The binder covered a long, largely nonpolar face of a helical target, a TIGR04197 family type VII secretion effector from Actinomycetes. All structures and binding outcomes described here were computed, and none rests on a measured affinity.

Target sequence: MAGSDLQKLSQTVIGISQATKKTSANLEAFDSQFTKHVTSVKQAIEGSTQRKDQEVIDALEAARKAVKNATSALENASKVSSNYAKSLA

Starting binder sequence: MSEKEKEQELIDLILEEVKLIKKQQKYFKKELRKKIKILRKRKKEVKGNSEESKEIKEFITKLIELAEEVYDEMPEDELDEIIEYLEELLKNN

Predicted starting complex, target first:
């Protein structure tokens, strides 16, 4: 009875660790492509004083920050979950 | 060559990338919520007051708190706002 509950907990924790690690890797790949395209937009409008162009850059930089924050949270969750799974073994 | 047309092509590419990440994050948040429910159920299933039982309950509690922090840190409204903004820019050309 207690052993079966521990097995189910271990499977759930392992699942969390694997899912967060996979999602973090996907976000890192996305961040690389997104950064490349944001840099290209910045170069295309370099020197522009148009407010519309600056609003585009500001929005894109906000998206980058949000993705980086999520990636960091996922990496932390993956590490903590992995450590807990090891402690249950 | 038009700088305006090149700018719009790049914005459209970025828009599609943001939509893809939003889709991934929405799916992940849904799955994470399921795991939190499972962890709460498992915590209730741990019986007894032994030190081993208390340690297991404590581990589950810490995992729930961590998963809830991840859930709260995942951007959703920010991505929606950016998508709406970029779509408006492409329409108003």
């Amino acid at each position: 009875m207690a052993g079966s509950d521990l097995q189910k907990l271990s499977q759930t924790v392992i699942g969390i660790s694997q899912a967060t690690k996979k999602t973090s890797a996907n976000l890192e790949a996305f961040d690389s492509q997104f950064t490349k395209h944001v840099t290209s937009v910045k170069q295309a409008i370099e020197g522009s004083t148009q407010r519309k162009d600056q609003e585009v850059i500001d929005a894109l930089e906000a998206a980058r920050k949000a993705v980086k924050n999520a990636t960091s949270a996922l990496e932390n969750a993956s590490k903590v979950s992995s450590n807990y799974a090891k402690s249950l073994a | 060559m038009s700088e305006k047309e090149k700018e719009q092509e790049l914005i459209d590419l970025i828009l599609e990338e943001v939509k893809l990440i939003k889709k991934q994050q929405k799916y992940f948040k849904k799955e994470l919520r399921k795991k939190i429910k499972i962890l709460r159920k498992r915590k209730k299933e741990v019986k007894g007051n032994s030190e081993e039982s208390k340690e297991i309950k404590e581990f589950i509690t810490k995992l729930i708190e961590l998963a809830e922090e991840v859930y709260d840190e995942m951007p959703e409204d920010e991505l929606d706002e950016i998508i709406e903004y970029l779509e408006e820019l492409l329409k108003n050309n």

The binder, a 93-residue miniprotein, had three helices. Helix 1 ran along the target from I45 to D5, helix 2 lay against the target's L9, V13 and L74 to L88, and helix 3 met its K52 to A63. Each candidate was built on, and compared with, the best design so far, initially the starting binder. Changes always refer to binder residues.

Candidate 1 combined L66→H and E73→D in helix 2 with M74→L in the following loop. L66 had packed against target A77 and V80, E73 against target A73, and M74 against target L74. Predicted binding was much weaker, with no reliable placement of the binder. A polar histidine may have suited the alanine and valine surface poorly, although the changes were not separated.

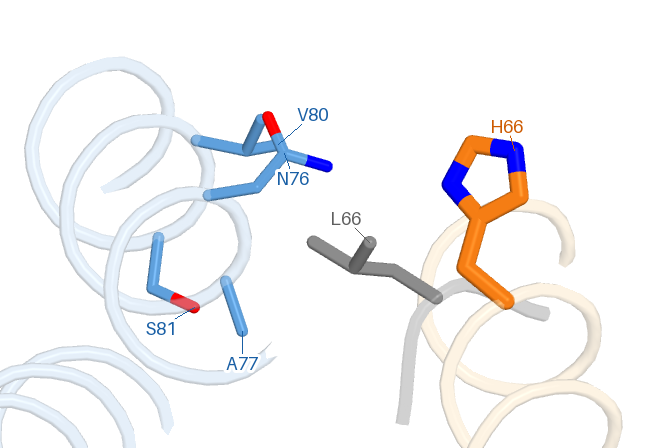
L66→H, overlaid on the earlier pose near target A77, V80 and S81, with the old side chain gray, the new one orange and target residues blue. These views use one predicted model apiece and draw its polar contacts as dashes; the text follows the consensus of the predictions, so the two can differ.

Candidate 2 made E3→Y, E17→Y and K35→R in helix 1. E3 had grazed target A44, E17 had rested on target F30 and hydrogen-bonded to target H37, and K35 had lain against target I16. The set was predicted to be strongly deleterious. No dependable complex emerged, possibly because tyrosine could not reproduce the glutamate's hydrogen bond.

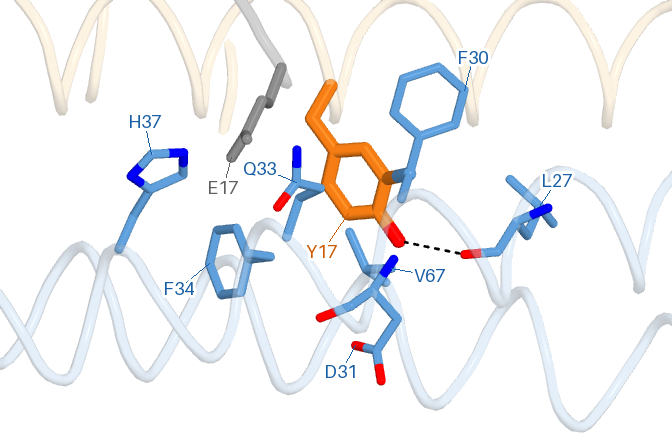
E17→Y beside target F30, Q33, F34 and H37.

Candidate 3 carried E3→K, I14→V and I38→K, also in helix 1. I14 had sat against target F34, H37 and L60, while E3 and I38 had only brushed target A44 and T12, respectively. These changes were predicted to diminish binding sharply. The binder's position became uncertain, leaving no contacts from which to assign a cause.

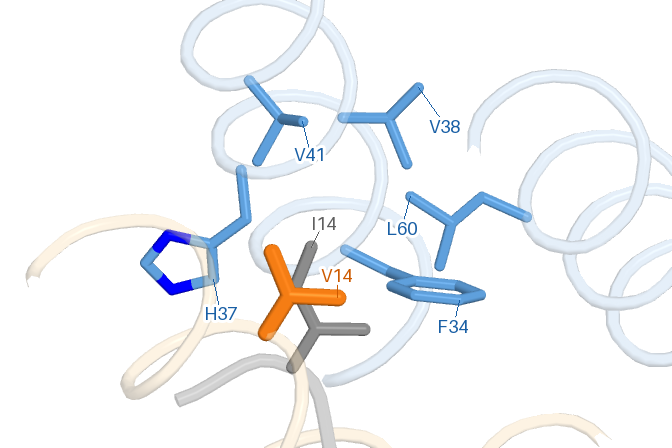
I14→V among target F34, H37, V41 and L60.

Candidate 4 paired I56→R in helix 2 with I82→T in helix 3. I56 had made marginal contact with target L9, and I82 had packed against target A63. Predicted binding was far weaker, and no trustworthy pose was found. Both changes put polar groups beside nonpolar surface, which may have made burial costly.

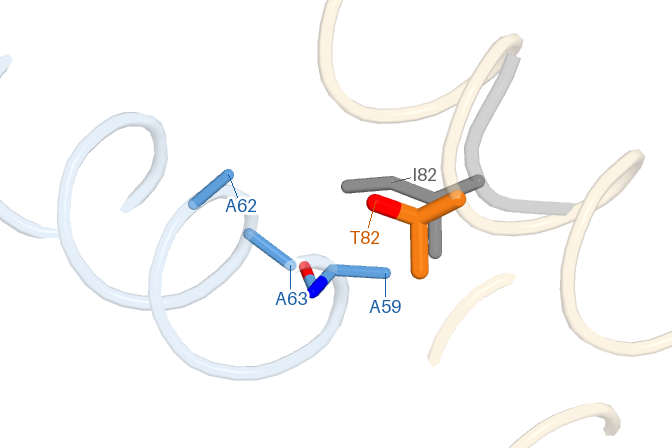
I82→T, overlaid on the earlier pose near target A59, A62 and A63.

Candidate 5 introduced F28→H and E45→D in helix 1 and V70→I in helix 2. F28 had covered target A19, T20, T23 and L74, E45 had lain near the like-charged target D5, and V70 had touched target L74. The combination was predicted to be highly deleterious. It had no settled binding mode, and the earlier contacts did not single out a reason.

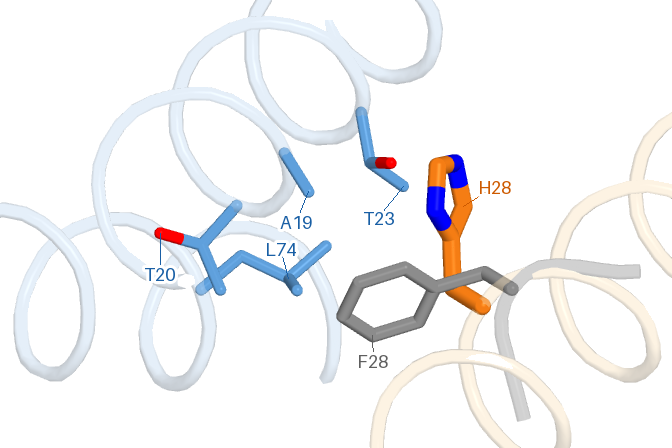
F28→H, overlaid on the earlier pose near target A19, T20, T23 and L74.

Candidate 6 joined I14→A with R42→L in helix 1. I14 had contacted target F34, H37 and L60, and R42 had pressed against target K8, bringing positive charges together. The pair was predicted to diminish binding greatly. No reliable complex was obtained despite removal of that repulsion, and the contacts did not explain why.

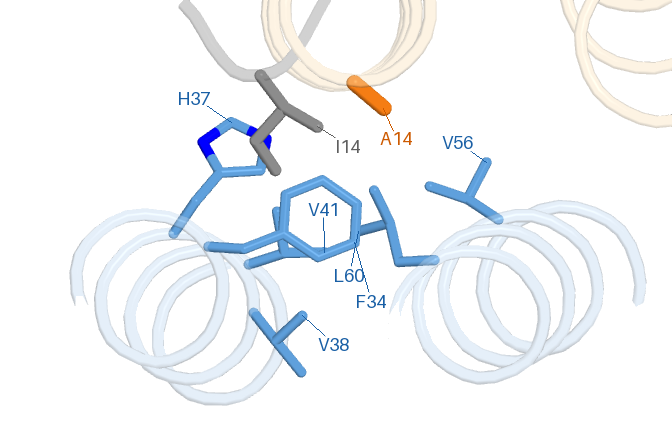
I14→A facing target F34, H37, V41 and L60.

Candidate 7 altered helix 1 with E7→S, L10→F and E17→Q. E7 had touched target I45 near the like-charged target D53, L10 had packed against target S40 and V41, and E17 had contacted target F30 and hydrogen-bonded to target H37. Predicted binding was much weaker, with the pose unresolved. Crowding by the phenylalanine or loss of the charge next to target H37 could have contributed.

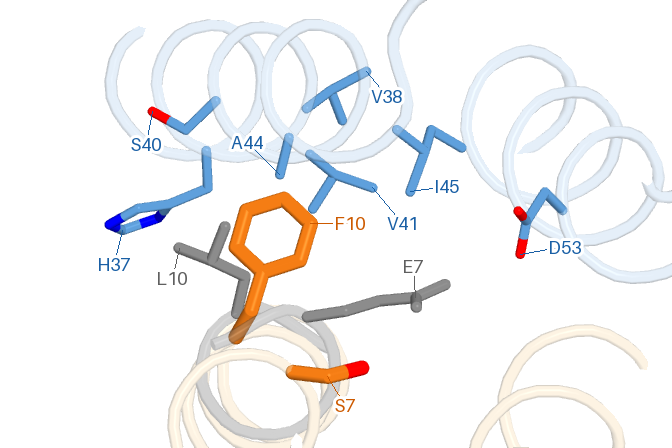
L10→F and E7→S, overlaid on the earlier pose near target S40, V41, I45 and D53.

Candidate 8 combined E17→D with I56→R, at the positions that had hydrogen-bonded to target H37 and grazed target L9. It was predicted to be strongly deleterious and could not be placed with confidence. Aspartate keeps the charge but shortens the reach, which may have mattered, although I56→R had also been present in candidate 4.

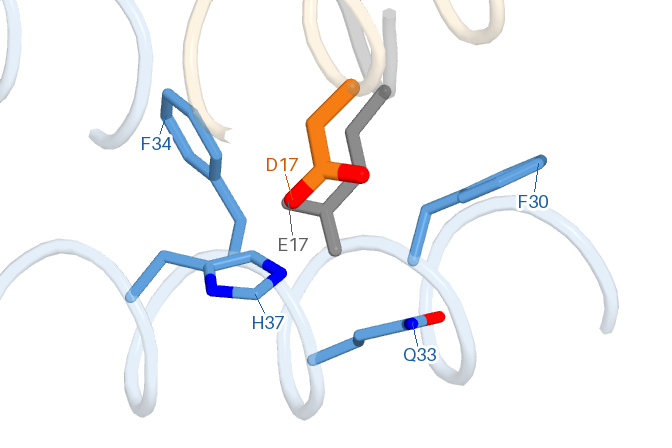
E17→D beside target F30, Q33, F34 and H37.

Candidate 9 made I14→V and Q25→K in helix 1. I14 had packed against target F34, H37 and L60, and Q25 had skimmed target L27. Predicted binding was far weaker. No dependable pose was available to explain the loss, and the starting binder remained the best design so far.

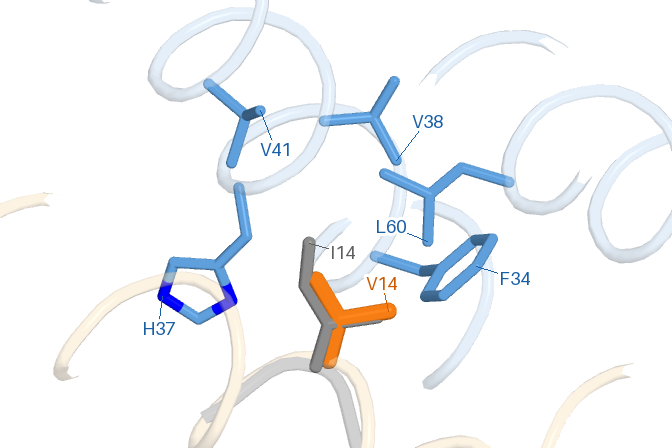
I14→V, overlaid on the earlier pose near target F34, H37, V41 and L60.

Candidate 10 carried E3→K and L20→A in helix 1 and L89→F in helix 3. E3 had brushed target A44, L20 had made no persistent target contact, and L89 had packed against target K52. The set was predicted to boost binding, and all three changes were carried forward. F89 reached target V56 as well as K52, K3 lightly touched target A44 and E46, and A20 stayed off the interface. Elsewhere, binder Q24 gained a hydrogen bond to target N26, and binder K6 and V18 met target A44 and F30. The ring's broader coverage and a positive charge near target E46 were plausible contributors.

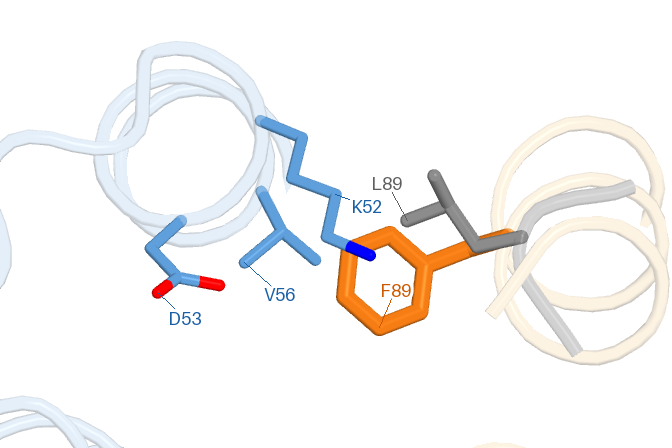
L89→F beside target K52, D53 and V56.

Candidate 11 paired K4→Q in helix 1 with I82→W in helix 3. K4 had been close to the like-charged target K52, and I82 had fitted against target A59, L60 and A63. The pair was predicted to be highly deleterious, leaving no credible pose. Tryptophan may have been too bulky where small target residues let the helices approach closely.

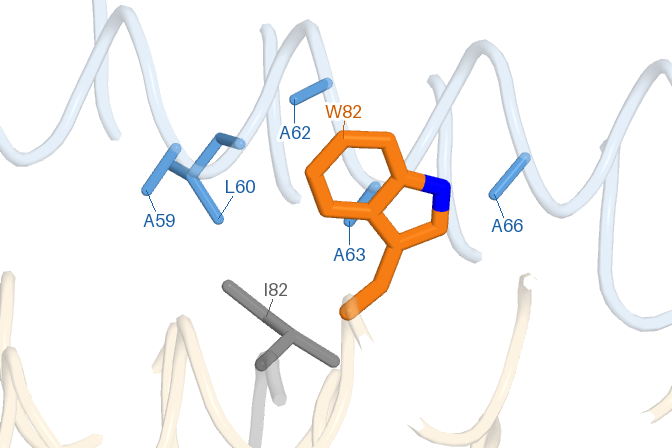
I82→W against target A59, L60, A62 and A63.

Candidate 12 combined R42→L in helix 1 with L63→V in helix 2. R42 had lain against target K8, and L63 against target V13 and Y84. Predicted binding was much stronger, and this became the best design so far. L42 packed against target D5, K8 and L9, while V63 kept the leucine's partners. Binder K3 gained a hydrogen bond to the backbone of target E46, and binder L32 and I38 settled against target I16 and K8. Nonpolar packing in place of a positive charge beside a lysine probably helped. However, R42→L had also been in candidate 6, so any benefit appeared to depend on the surrounding sequence.

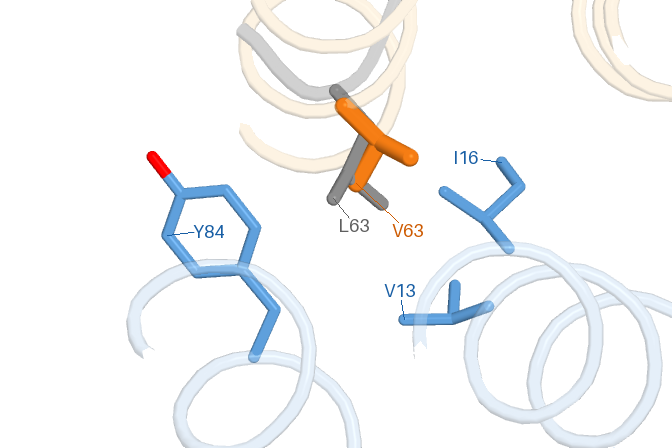
L63→V near target V13, I16 and Y84.

Candidate 13 introduced E17→D in helix 1 and L66→F and E73→K in helix 2. E17 had packed against target F30, Q33 and H37, hydrogen-bonding to the latter two. L66 had covered target A77, V80, S81 and Y84, and E73 had touched target A73. The changes were predicted to diminish binding. D17 kept only target F30, F66 gained no partners, and K73 merely grazed target A70 and A73. The lost hydrogen bonds offered the likeliest explanation, consistent with the earlier candidates that replaced E17.

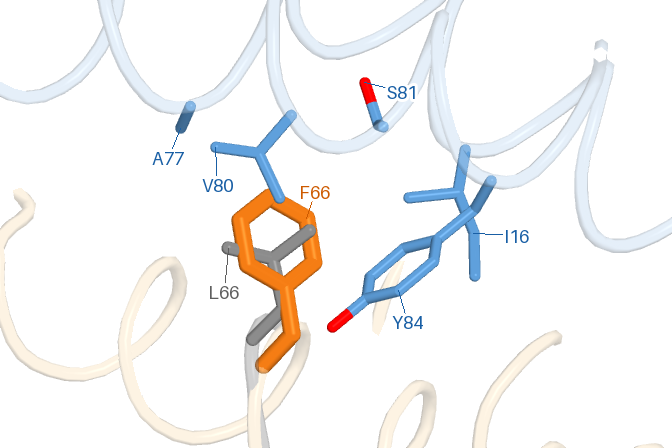
L66→F against target A77, V80, S81 and Y84.

Candidate 14 made L39→K in helix 1 and K62→L in helix 2. L39 had rested on target T12, and K62 on target Y84. Predicted binding was far weaker, and the binder had no well-defined position. A lysine at position 39 may have forced a charge into a mostly nonpolar part of the interface.

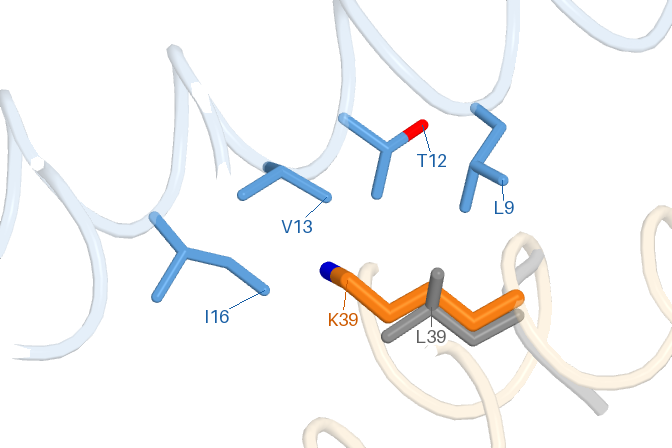
L39→K, overlaid on the earlier pose near target L9, T12, V13 and I16.

Candidate 15 carried I11→L and F28→E in helix 1. I11 had touched target V41, and F28 had spanned target A19, T20, T23 and L74. The pair was predicted to be neutral and was not kept. L11 additionally reached target V56, while E28 packed only against target T23 and hydrogen-bonded to target T23 and N26. These gains may have offset the lost aromatic packing.

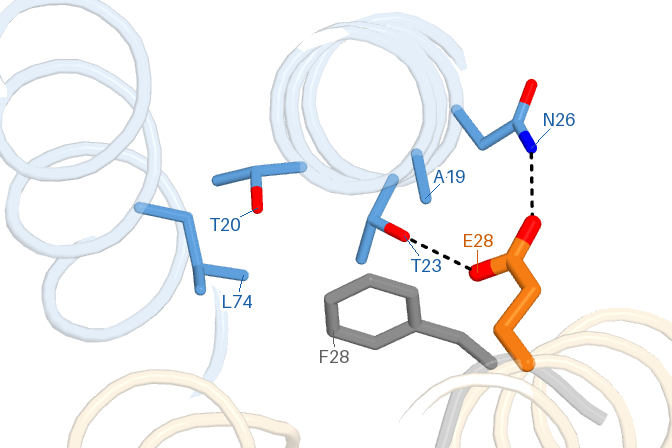
F28→E near target A19, T20, T23 and N26.

Candidate 16 joined I14→A with Q25→I in helix 1. I14 had packed against target F34, H37 and L60, whereas Q25 had no lasting target contact. The pair was predicted to be beneficial and was carried forward. A14 retained only target F34, and I25 brushed target L27. Binder I11, E17 and V70 gained target V56, F34 and A73, respectively, while binder K6, E78 and I82 lost target A44, A66 and L60. The smaller side chain may have let helix 1 reseat, but only in this context, since earlier candidates that shortened I14 had fared poorly.

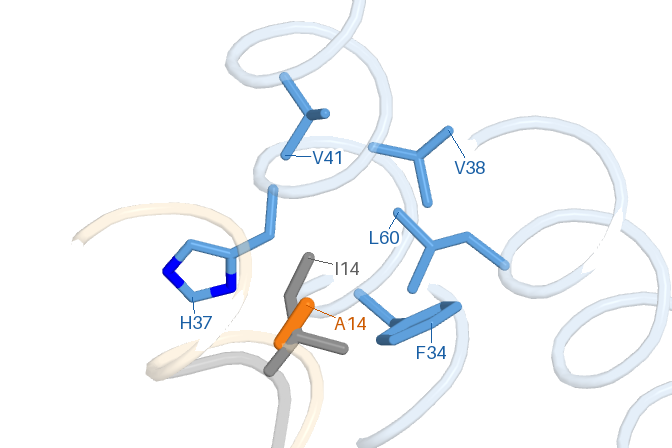
I14→A near target F34, H37 and L60.

Candidate 17 paired F28→L in helix 1 with V63→I in helix 2. F28 had covered target A19, T20, T23 and L74, and V63 had contacted target V13 and Y84. Predicted binding was essentially unchanged, and neither change was retained. L28 lost only target T20 and I63 kept the same partners, though binder L32, K62 and V70 each gave up some packing. The similar nonpolar side chains apparently preserved enough of the fit.

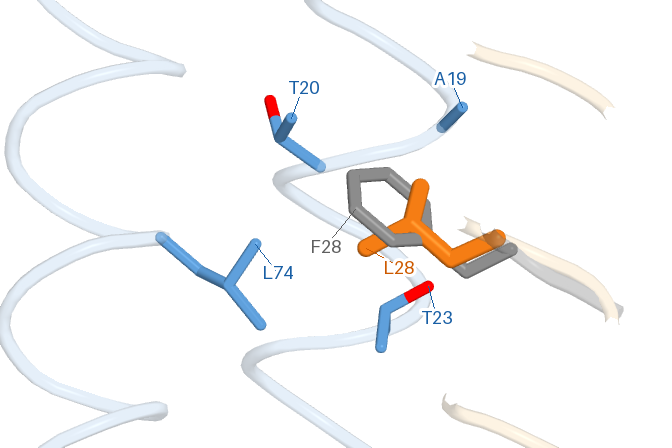
F28→L against target A19, T20, T23 and L74.

Candidate 18 made I11→V and I21→L in helix 1. I11 had packed against target V41 and V56, and I21 against target L27 and F30. The result was predicted to be neutral, so the best design so far stood. V11 lost target V56, L21 added target V67, and binder K4 formed a salt bridge with target D53. Binder V70 and L79 lost packing, so gains and losses probably cancelled.

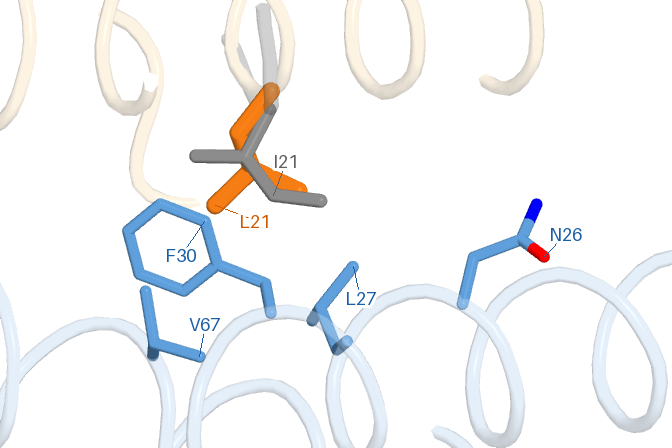
I21→L among target L27, F30 and V67.

The best design overall was candidate 16, which carried E3→K, I14→A, L20→A, Q25→I, R42→L, L63→V and L89→F. Its interface was modelled with confidence, and its predicted binding was much stronger than that of the starting binder.

Final binder sequence: MSKKEKEQELIDLALEEVKAIKKQIKYFKKELRKKIKILRKLKKEVKGNSEESKEIKEFITKVIELAEEVYDEMPEDELDEIIEYLEEFLKNN

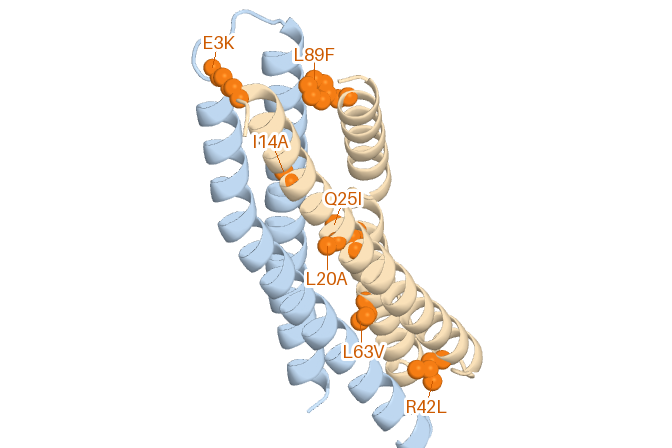
The whole final complex, with the target pale blue, the binder pale orange and side chains that differ from the start as orange spheres.

Overall, the predictions favored a continuous nonpolar face with a few polar anchors, although no change was tested alone. In helix 1, this meant aliphatic side chains at positions 10 and 11 against target V41, at 21 against target L27 and F30, at 39 against target T12, and at 42 beside target K8 and L9. Glutamate was preferred at 17, where it reached target H37, and every candidate that replaced it had weaker predicted binding. Binder Q24 and Y85 added hydrogen bonds to target N26 and E55. Position 28 accepted phenylalanine, leucine or glutamate in the later designs, while alanine at 14 was favored only in a particular context.

In helices 2 and 3, the predictions favored F59, L66 and valine or isoleucine at 63 around target Y84, a medium-sized nonpolar residue at 82 against target A59 and A63, and phenylalanine at 89 over target K52 and V56. They argued, more tentatively, against positive charges at binder positions 38, 39 and 56, histidine at 66, and either a polar or a very bulky side chain at 82.